Recognizing a charged surface on YbeY

Charged side chains are awkward things to bind. Water already solvates them well, so a binder that covers them must replace what it displaces, while also accommodating the hydrocarbon stems beneath the charges. The bacterial endoribonuclease YbeY posed this problem to an antibody Fv at a site rich in basic residues, where a short loop joins two helices. All structures and binding outcomes described here were computed, not measured.

Target sequence: MKLVIQNVSGQRLPGKTSAILNKIFNKFFSKKLKEITVRFVSDRQMIELNGQFKNKKYSTDVLAFDSGDIAVCIDAAKRQCRELKHSLRRELLHLAVHGLLHIEGMSDDTEKKRELMNIKTEKLLDASASR

Starting Fv: VH: EVQLVQSGAEVKKPGASVKVSCKASGYTFTDYILYWVRQAPGQGLEWIGEIDAEDFTTNFNEKFKSRATLTVDTSTSTAYLELSSLRSEDTAVYYCARNSLKAYWGQGTLVTVSS VL: DIQMTQSPSSLSASVGDRVTITCKASQNVDSFVAWFQQKPGKAPKGLIRSATTLLSGVPSRFSGSGSGTDFTLTISSLQPEDFATYYCQQSYDNPDTFGQGTKVEIK

Computed backbone of the complex, before any changes:
């Protein structure tokens, strides 16, 4: 599986974000897709995407598409990382992996399923963490 | 398993400073924000401030900003709260904490300020 | 600063009772509210984050609801080990602030 990373947000990514994301995705096997694209976007860009493809007029933290495209909102991540008390880098990685798991067929439409997805995401992040 | 282990109780005189340590283990220290909360005897919880262990940025409750310093030593996975110009109303248990899928708290450090 | 006002300040209930604790924010905090439990002489324990998300290892009898300014912690069937003081916290705007606490006593 090939990973493409694009930052179109106009904001800098925390150091090592792309390198760690590559490590995580290199360990991941997709049965359906040969290429995954992760795009880092602003609130404005996310509102446009959500409106265009989901018919919603508000920002969100991550959108994942069956095409293998994952949009991660940096502005949403900045708000969430302070609330969740982890680094911006960890939040961005969490959202990207969350999008990947959704593309691979996991869902989070119940509280139990959301907990399972969060546990699997945390395991993937912890396994790829630099020591 | 995640642990936050704080330094022992302190007795200080008014005007002194105190430095409380919080040694973290069982996780990647630089992935998380550590925050500090205090609790005066018989009182509720009061947020002091936080530090991001990745980029060392801080946020403070304005009440403490002129007297509090938050630092980390990533080589020892240890966070520090220093509070200066101590007063009797600073007598409290001081906690460090870190969140994720669970919330992790240190055991608390009693700081007593009396003449 | 955003004030978090809890109600009631204390309550007494029997084992098996449904207990509801409310928290009002002085302004919109979206869903950036956490709930904590604290027993005498112990550090606080996290229960709920992001208004509704149950933390790992927390019994399912605990639940959170609300958004904006009005938030609720519910214990569906009170157990003897639930005797404690409960705090809400907002992390929407600096500084984080706690409610004043709600003491739950078991009859």
């Amino acid at each position: 599986m090939k990973l493409v990373i694009q930052n179109v947000s106009g904001q800098r990514l925390p150091g090592k974000t792309s390198a760690i994301l590559n490590k995580i995705f290199n360990k991941f096997f997709s049965k359906k897709l040969k290429e995954i694209t992760v795009r880092f976007v602003s609130d404005r860009q996310m509102i446009e995407l959500n409106g265009q493809f989901k018919n919603k007029k508000y920002s969100t933290d991550v959108l994942a598409f069956d095409s293998g495209d994952i949009a991660v909102c940096i502005d949403a991540a900045k708000r969430q990382c302070r609330e969740l008390k982890h680094s911006l880098r960890r939040e961005l990685l969490h959202l990207a992996v969350h999008g990947l798991l959704h593309i691979e067929g996991m869902s989070d439409d119940t509280e139990k399923k959301r907990e399972l997805m969060n546990i699997k995401t945390e395991k993937l992040l912890d396994a790829s963490a630099s020591r | 398993e995640v642990q936050l282990v704080q330094s022992g109780a302190e007795v200080k005189k008014p005007g002194a400073s105190v430095k409380v340590s919080c040694k973290a283990s069982g996780y990647t220290f630089t992935d998380y924000i550590l925050y500090w909360v205090r609790q005066a005897p018989g009182q509720g919880l009061e947020w002091i401030g936080e530090i991001d262990a990745e980029d060392f940025t801080t946020n403070f409750n304005e009440k403490f900003k002129s007297r509090a310093t938050l630092t980390v030593d990533t080589s020892t996975s240890t966070a520090y709260l220093e509070l200066s110009s101590l007063r009797s109303e600073d007598t409290a248990v001081y906690y460090c904490a870190r969140n994720s899928l669970k919330a992790y708290w240190g055991q608390g450090t009693l700081v007593t300020v009396s003449s | 600063d955003i004030q978090m006002t809890q109600s009631p300040s204390s309550l007494s209930a029997s084992v098996g009772d449904r207990v509801t604790i409310t928290c009002k924010a002085s302004q919109n905090v979206d869903s950036f509210v956490a709930w904590f439990q604290q027993k005498p002489g112990k550090a606080p324990k996290g229960l709920i984050r992001s208004a509704t998300t149950l933390l790992s290892g927390v019994p399912s009898r605990f639940s959170g609801s609300g958004s904006g300014t009005d938030f609720t912690l519910t214990i569906s069937s009170l157990q003897p080990e639930d005797f404690a003081t409960y705090y809400c916290q907002q992390s929407y705007d600096n500084p984080d602030t706690f409610g004043q606490g709600t003491k739950v006593e078991i009859k």

HC and LC mark residues of the binder's heavy and light chains, each numbered sequentially, and unprefixed residues belong to the target. In the starting model, HC Glu50 and LC Asp96 formed salt bridges with Arg82 and Lys85, HC Glu54 with Arg89, and HC Asp31 with Arg90. A script chose the edits, and each step was compared with the reference, the best design up to that point.

Step 1 combined HC N59E with LC T53N, and predicted binding held about steady. In CDR-H2, HC Glu59 turned a glancing contact with Arg82 into a salt bridge, but HC Glu50 lost its own bridge to that arginine. One ion pair may simply have replaced another. LC Asn53 only brushed Glu111 and Arg114, and neither edit was kept.

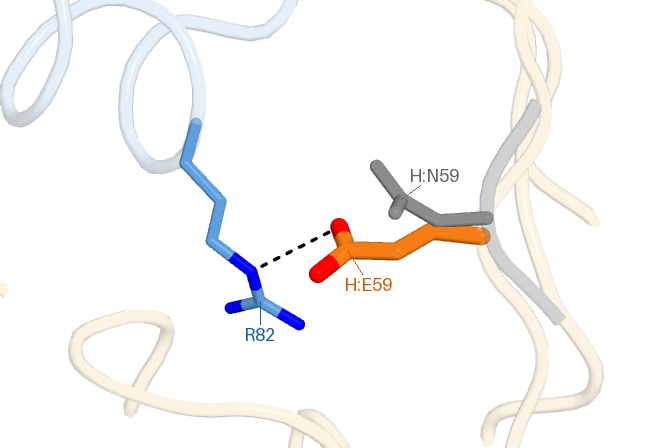
HC N59E beside Arg82, with the old side chain in gray, the new one in orange and the target in blue. In every panel, a dashed line is a polar contact in that particular model; the text follows the consensus of the predictions, so the two can differ.

In step 2, HC I33Y, LC F32W and LC Q89W probably left the Fv binding more tightly. HC Tyr33, in CDR-H1, preserved the isoleucine's backbone hydrogen bond to Lys85 and its packing against Lys85 and His86. LC Trp32, in CDR-L1, added Arg82 to the phenylalanine's contacts with Arg79 and Glu83. LC Trp89, in CDR-L3, reached Lys85, where the glutamine had made no lasting contact. Aromatic faces suit the stems and cationic ends of lysine and arginine, which may explain the shared gain. HC Ser100 also acquired hydrogen bonds to the Leu84 backbone and His86, as it had in step 1. This design became the reference.

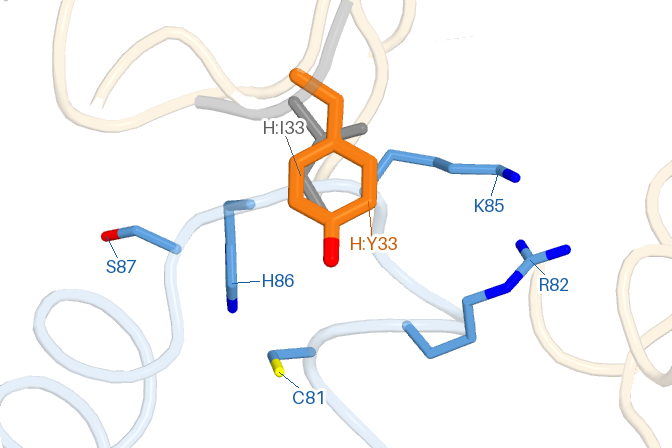
HC I33Y with Cys81, Arg82, Lys85, His86 and Ser87.

The variant of step 3, HC N99T with HC S100H, had much lower predicted affinity. In the reference, these CDR-H3 positions lay against the target loop, HC Asn99 on Lys85 and HC Ser100 bonded to Leu84 and His86. An imidazole may have been too bulky for the serine's place, but no reliable complex emerged to show it. The reference stood.

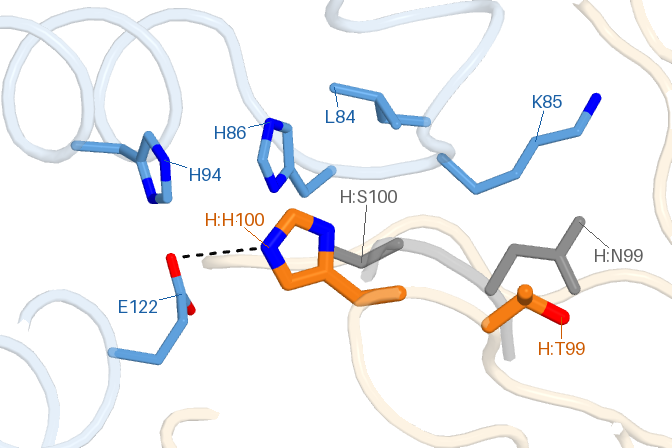
HC S100H and N99T with Leu84, Lys85, His86, His94 and Glu122.

For step 4, HC Y32K, HC E50Y and LC D96R, the prediction was a large loss of affinity. HC Tyr32 had rested on His86 and Arg90 and hydrogen-bonded to the latter, while both acids had paired with Lys85. The edits removed those acids and added positive charges facing a basic surface. Repulsion was a plausible cause, although the variant could not be placed with confidence, and it was discarded.

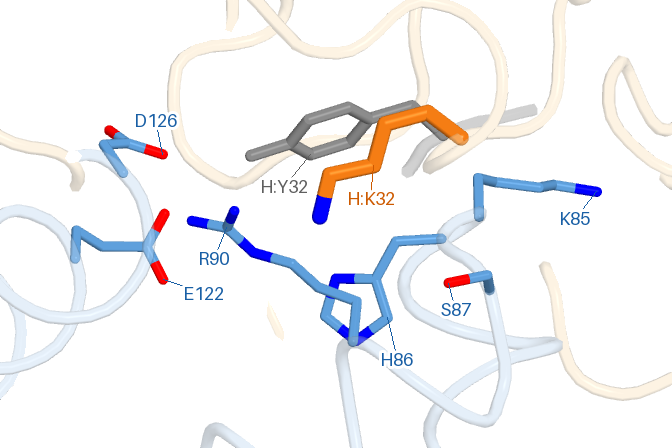
HC Y32K, laid onto the earlier design's pose, with Lys85, His86, Ser87, Arg90, Glu122 and Asp126.

With HC E54H and LC W89Q in step 5, the complex was expected to be far less stable. HC Glu54, in CDR-H2, had packed against Ser87 and paired with Arg89, a role that a mostly neutral histidine fills poorly. The reversion to glutamine also removed the indole from Lys85. No dependable pose was found, and either change could have contributed. Both were dropped.

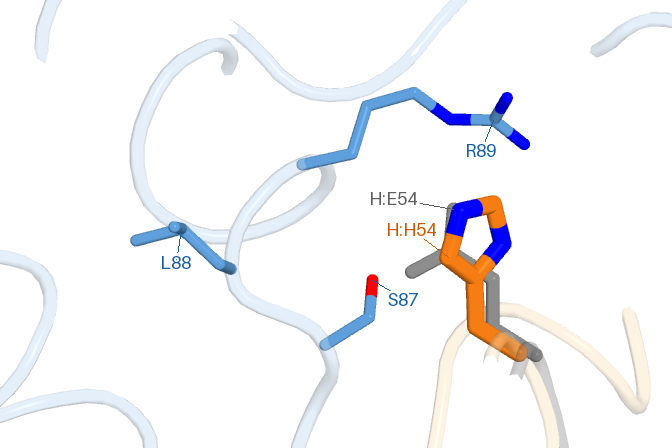
HC E54H with Ser87, Leu88 and Arg89.

Step 6 paired HC E50W with LC W32Y, and predicted binding deteriorated sharply. The first edit put a large neutral ring in place of a carboxylate serving Lys85, and the second shrank the ring lying across Arg79, Arg82 and Glu83. The new contacts remained uncertain. Because the starting design had managed with phenylalanine at LC 32, the lost acid seemed the likelier cause. The reference was unchanged.

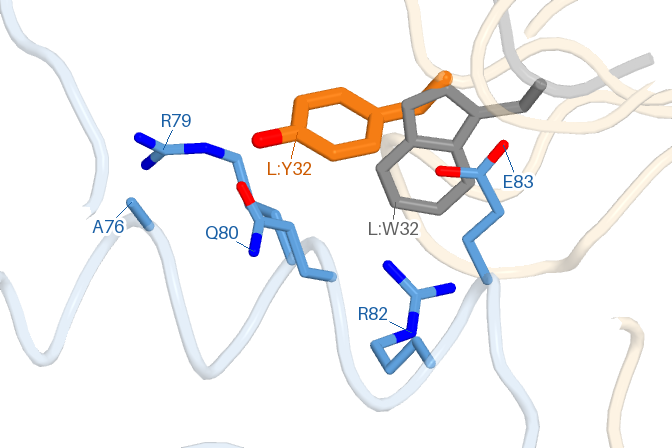
LC W32Y with Ala76, Arg79, Gln80, Arg82 and Glu83.

In step 7, HC D31N and HC S100D probably weakened binding greatly. HC Asp31, in CDR-H1, had hydrogen-bonded to Ser87 through its backbone and formed salt bridges with Arg89 and Arg90. Asparagine keeps the shape but lacks the charge. At HC 100, a carboxylate may have been costly to desolvate in the serine's close quarters. Without a credible pose these remained inferences, and the pair was set aside.

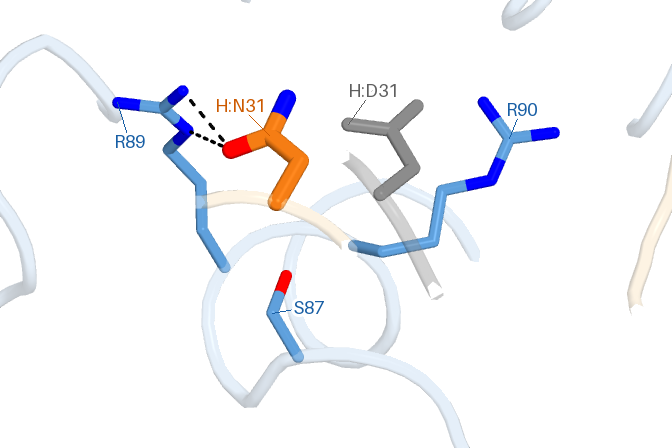
HC D31N with Ser87, Arg89 and Arg90.

The step 8 variant, carrying HC T28F, HC Y32L and LC S91D, showed far lower computed affinity. HC Thr28 had only grazed Ala129, and LC Ser91 had lightly touched Arg82, Glu83 and Lys85. The clearest sacrifice was HC Tyr32, since leucine offers neither a ring nor a hydroxyl to His86 and Arg90. The new aspartate may also have repelled Glu83. The binding geometry was unresolved, and nothing was carried forward.

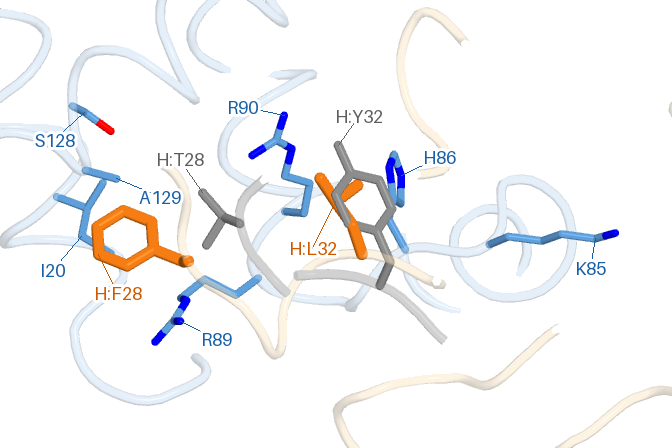
HC Y32L and T28F with Ile20, Lys85, His86, Arg89, Arg90, Ser128 and Ala129.

For step 9, HC L101F, LC T53I and LC N94Y, the prediction was a gain of affinity. In CDR-H3, HC Leu101 had packed against Glu122, whereas the phenylalanine also reached Leu84, His86, His94 and Asn118. LC Ile53, in CDR-L2, settled against Glu111 and Glu115, and LC Tyr94, in CDR-L3, against Arg82. Neither of their predecessors had held a contact in the reference. The gain plausibly came from broader packing that spared the salt bridges, and all three edits entered the reference.

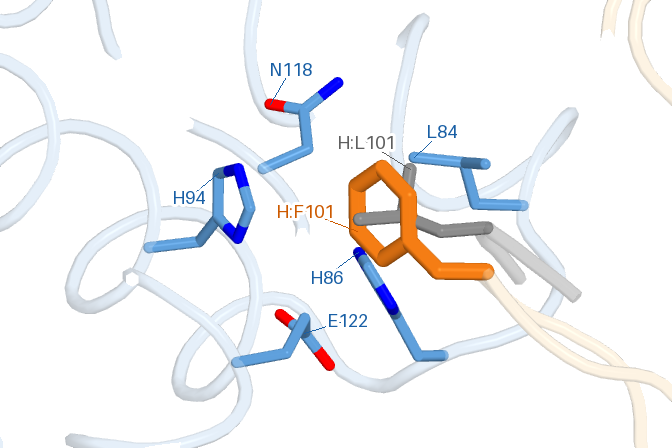
HC L101F with Leu84, His86, His94, Asn118 and Glu122.

With HC T28I and HC N99L in step 10, the complex was expected to be more stable. HC Ile28, in CDR-H1, packed against the Ala129 that threonine had merely approached. HC Leu99 met Lys85 as the asparagine had, but with a nonpolar surface presumably better matched to the lysine's stem. HC Tyr35 also packed against Lys85, while LC Ile53 lost its packing on Glu111. Both edits were retained in the new reference.

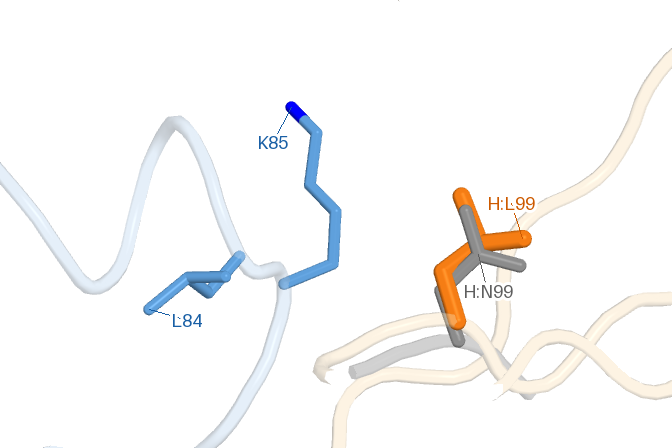
HC N99L with Leu84 and Lys85.

Step 11 introduced HC Y32F and HC D52K, and predicted binding deteriorated greatly. HC Phe32 still lay against His86 and Arg90 but, lacking the hydroxyl, lost the hydrogen bond to Arg90. In CDR-H2, HC Lys52 made no steady contact where the aspartate had skimmed Ser87. HC Glu50 also let go of Lys85, and HC Asp31 lost a hydrogen bond to Ser87. The missing hydroxyl, the reversed charge or both may have unsettled the interface. The reference stayed.

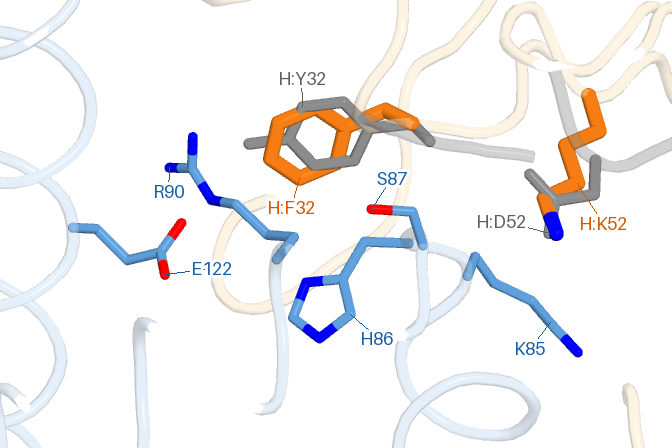
HC Y32F and D52K with Lys85, His86, Ser87, Arg90 and Glu122.

In step 12, HC Y32W, HC E50D and LC D96L probably left the Fv binding far less tightly. Tryptophan could not reproduce the tyrosine's hydroxyl toward Arg90. Of the acids paired with Lys85, one was shortened and the other replaced by hydrocarbon, perhaps leaving the lysine covered but poorly compensated. The modelled placement was too uncertain to separate these effects, and the edits were rejected.

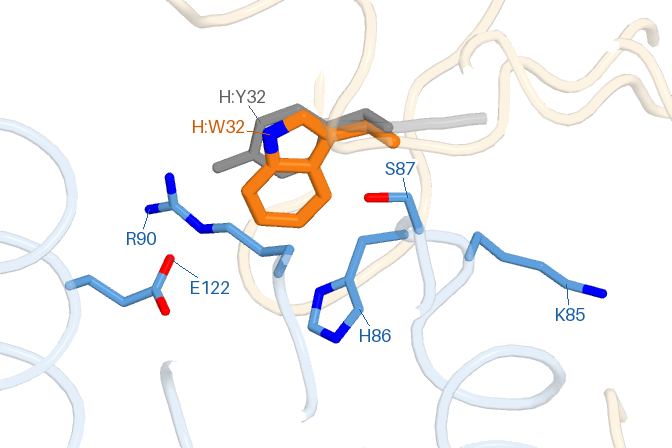
HC Y32W, laid onto the earlier design's pose, with Lys85, His86, Ser87, Arg90 and Glu122.

The variant of step 13, with HC Y33H, HC L99P and HC F101E, had much lower predicted affinity. HC Tyr33 and HC Leu99 had both packed against Lys85; histidine offered a smaller ring, and proline could have distorted CDR-H3. Glutamate replaced the broadly packed HC Phe101 with a charge likely to lie near Glu122. No trustworthy pose was obtained, and the reference was kept.

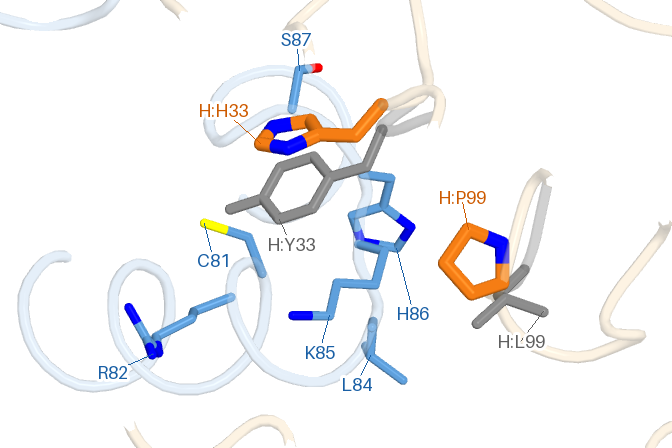
HC Y33H and L99P with Cys81, Arg82, Leu84, Lys85, His86 and Ser87.

For step 14, HC I28V, LC S91Q and LC D96N, the prediction was a large loss of affinity. The shorter HC Val28 scarcely reached Ala129. LC Gln91 gained a hydrogen bond to the Glu83 backbone, but LC Asn96 offered Lys85 only a hydrogen bond in place of a salt bridge, and LC Trp89 lost its packing on that lysine. The new neutral bonds apparently could not repay the lost charge and packing. These edits were not adopted.

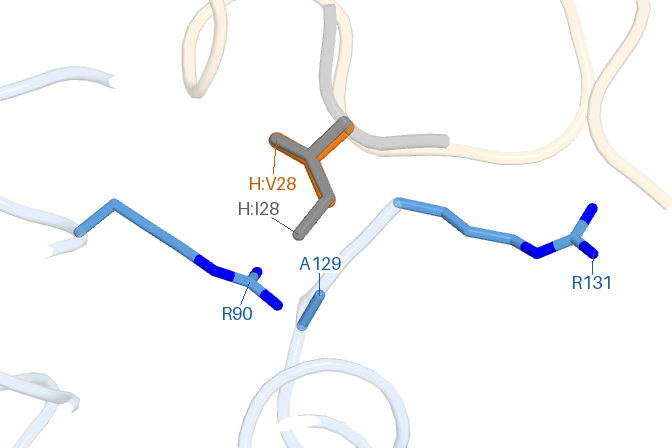
HC I28V with Arg90, Ala129 and Arg131.

The best design overall was that of step 10, with a confidently modelled interface and far better predicted binding than the start. It carried HC T28I, I33Y, N99L and L101F, and LC F32W, T53I, Q89W and N94Y.

Final Fv: VH: EVQLVQSGAEVKKPGASVKVSCKASGYIFTDYYLYWVRQAPGQGLEWIGEIDAEDFTTNFNEKFKSRATLTVDTSTSTAYLELSSLRSEDTAVYYCARLSFKAYWGQGTLVTVSS VL: DIQMTQSPSSLSASVGDRVTITCKASQNVDSWVAWFQQKPGKAPKGLIRSATILLSGVPSRFSGSGSGTDFTLTISSLQPEDFATYYCWQSYDYPDTFGQGTKVEIK

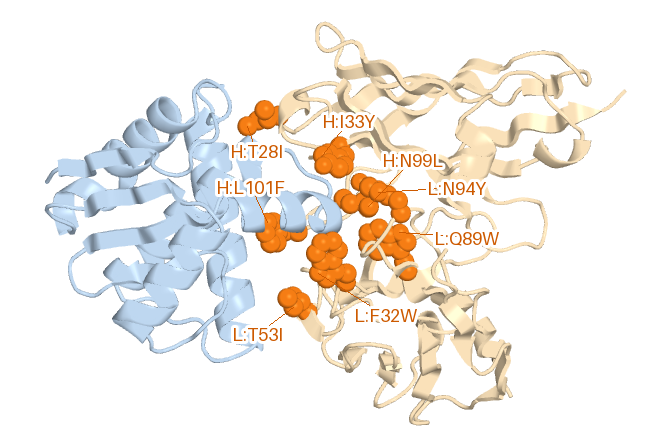
The final complex, with the target in pale blue, the binder in pale orange and the side chains that differ from the start as orange spheres.

Since no edit was tested alone, the lessons rest on combinations. The predictions favored enclosing Lys85 with both charge and packing: acids at HC 50 and LC 96, aromatic rings at HC 33, HC 35 and LC 89, and leucine at HC 99. They favored acids at HC 31 and HC 54 for Arg89 and Arg90, tyrosine with its hydroxyl at HC 32, and a small serine at HC 100 against the loop. Around this core, the preferred side chains were phenylalanine at HC 101, broad aromatics at LC 32 and LC 94 beside Arg82, and isoleucines at HC 28 and LC 53. They disfavored combinations that neutralized or reversed the acids, replaced HC Tyr32, enlarged HC Ser100 or put proline and charge into CDR-H3. On this surface, the predicted gains came from adding packing while keeping the ion pairs to Lys85, Arg89 and Arg90.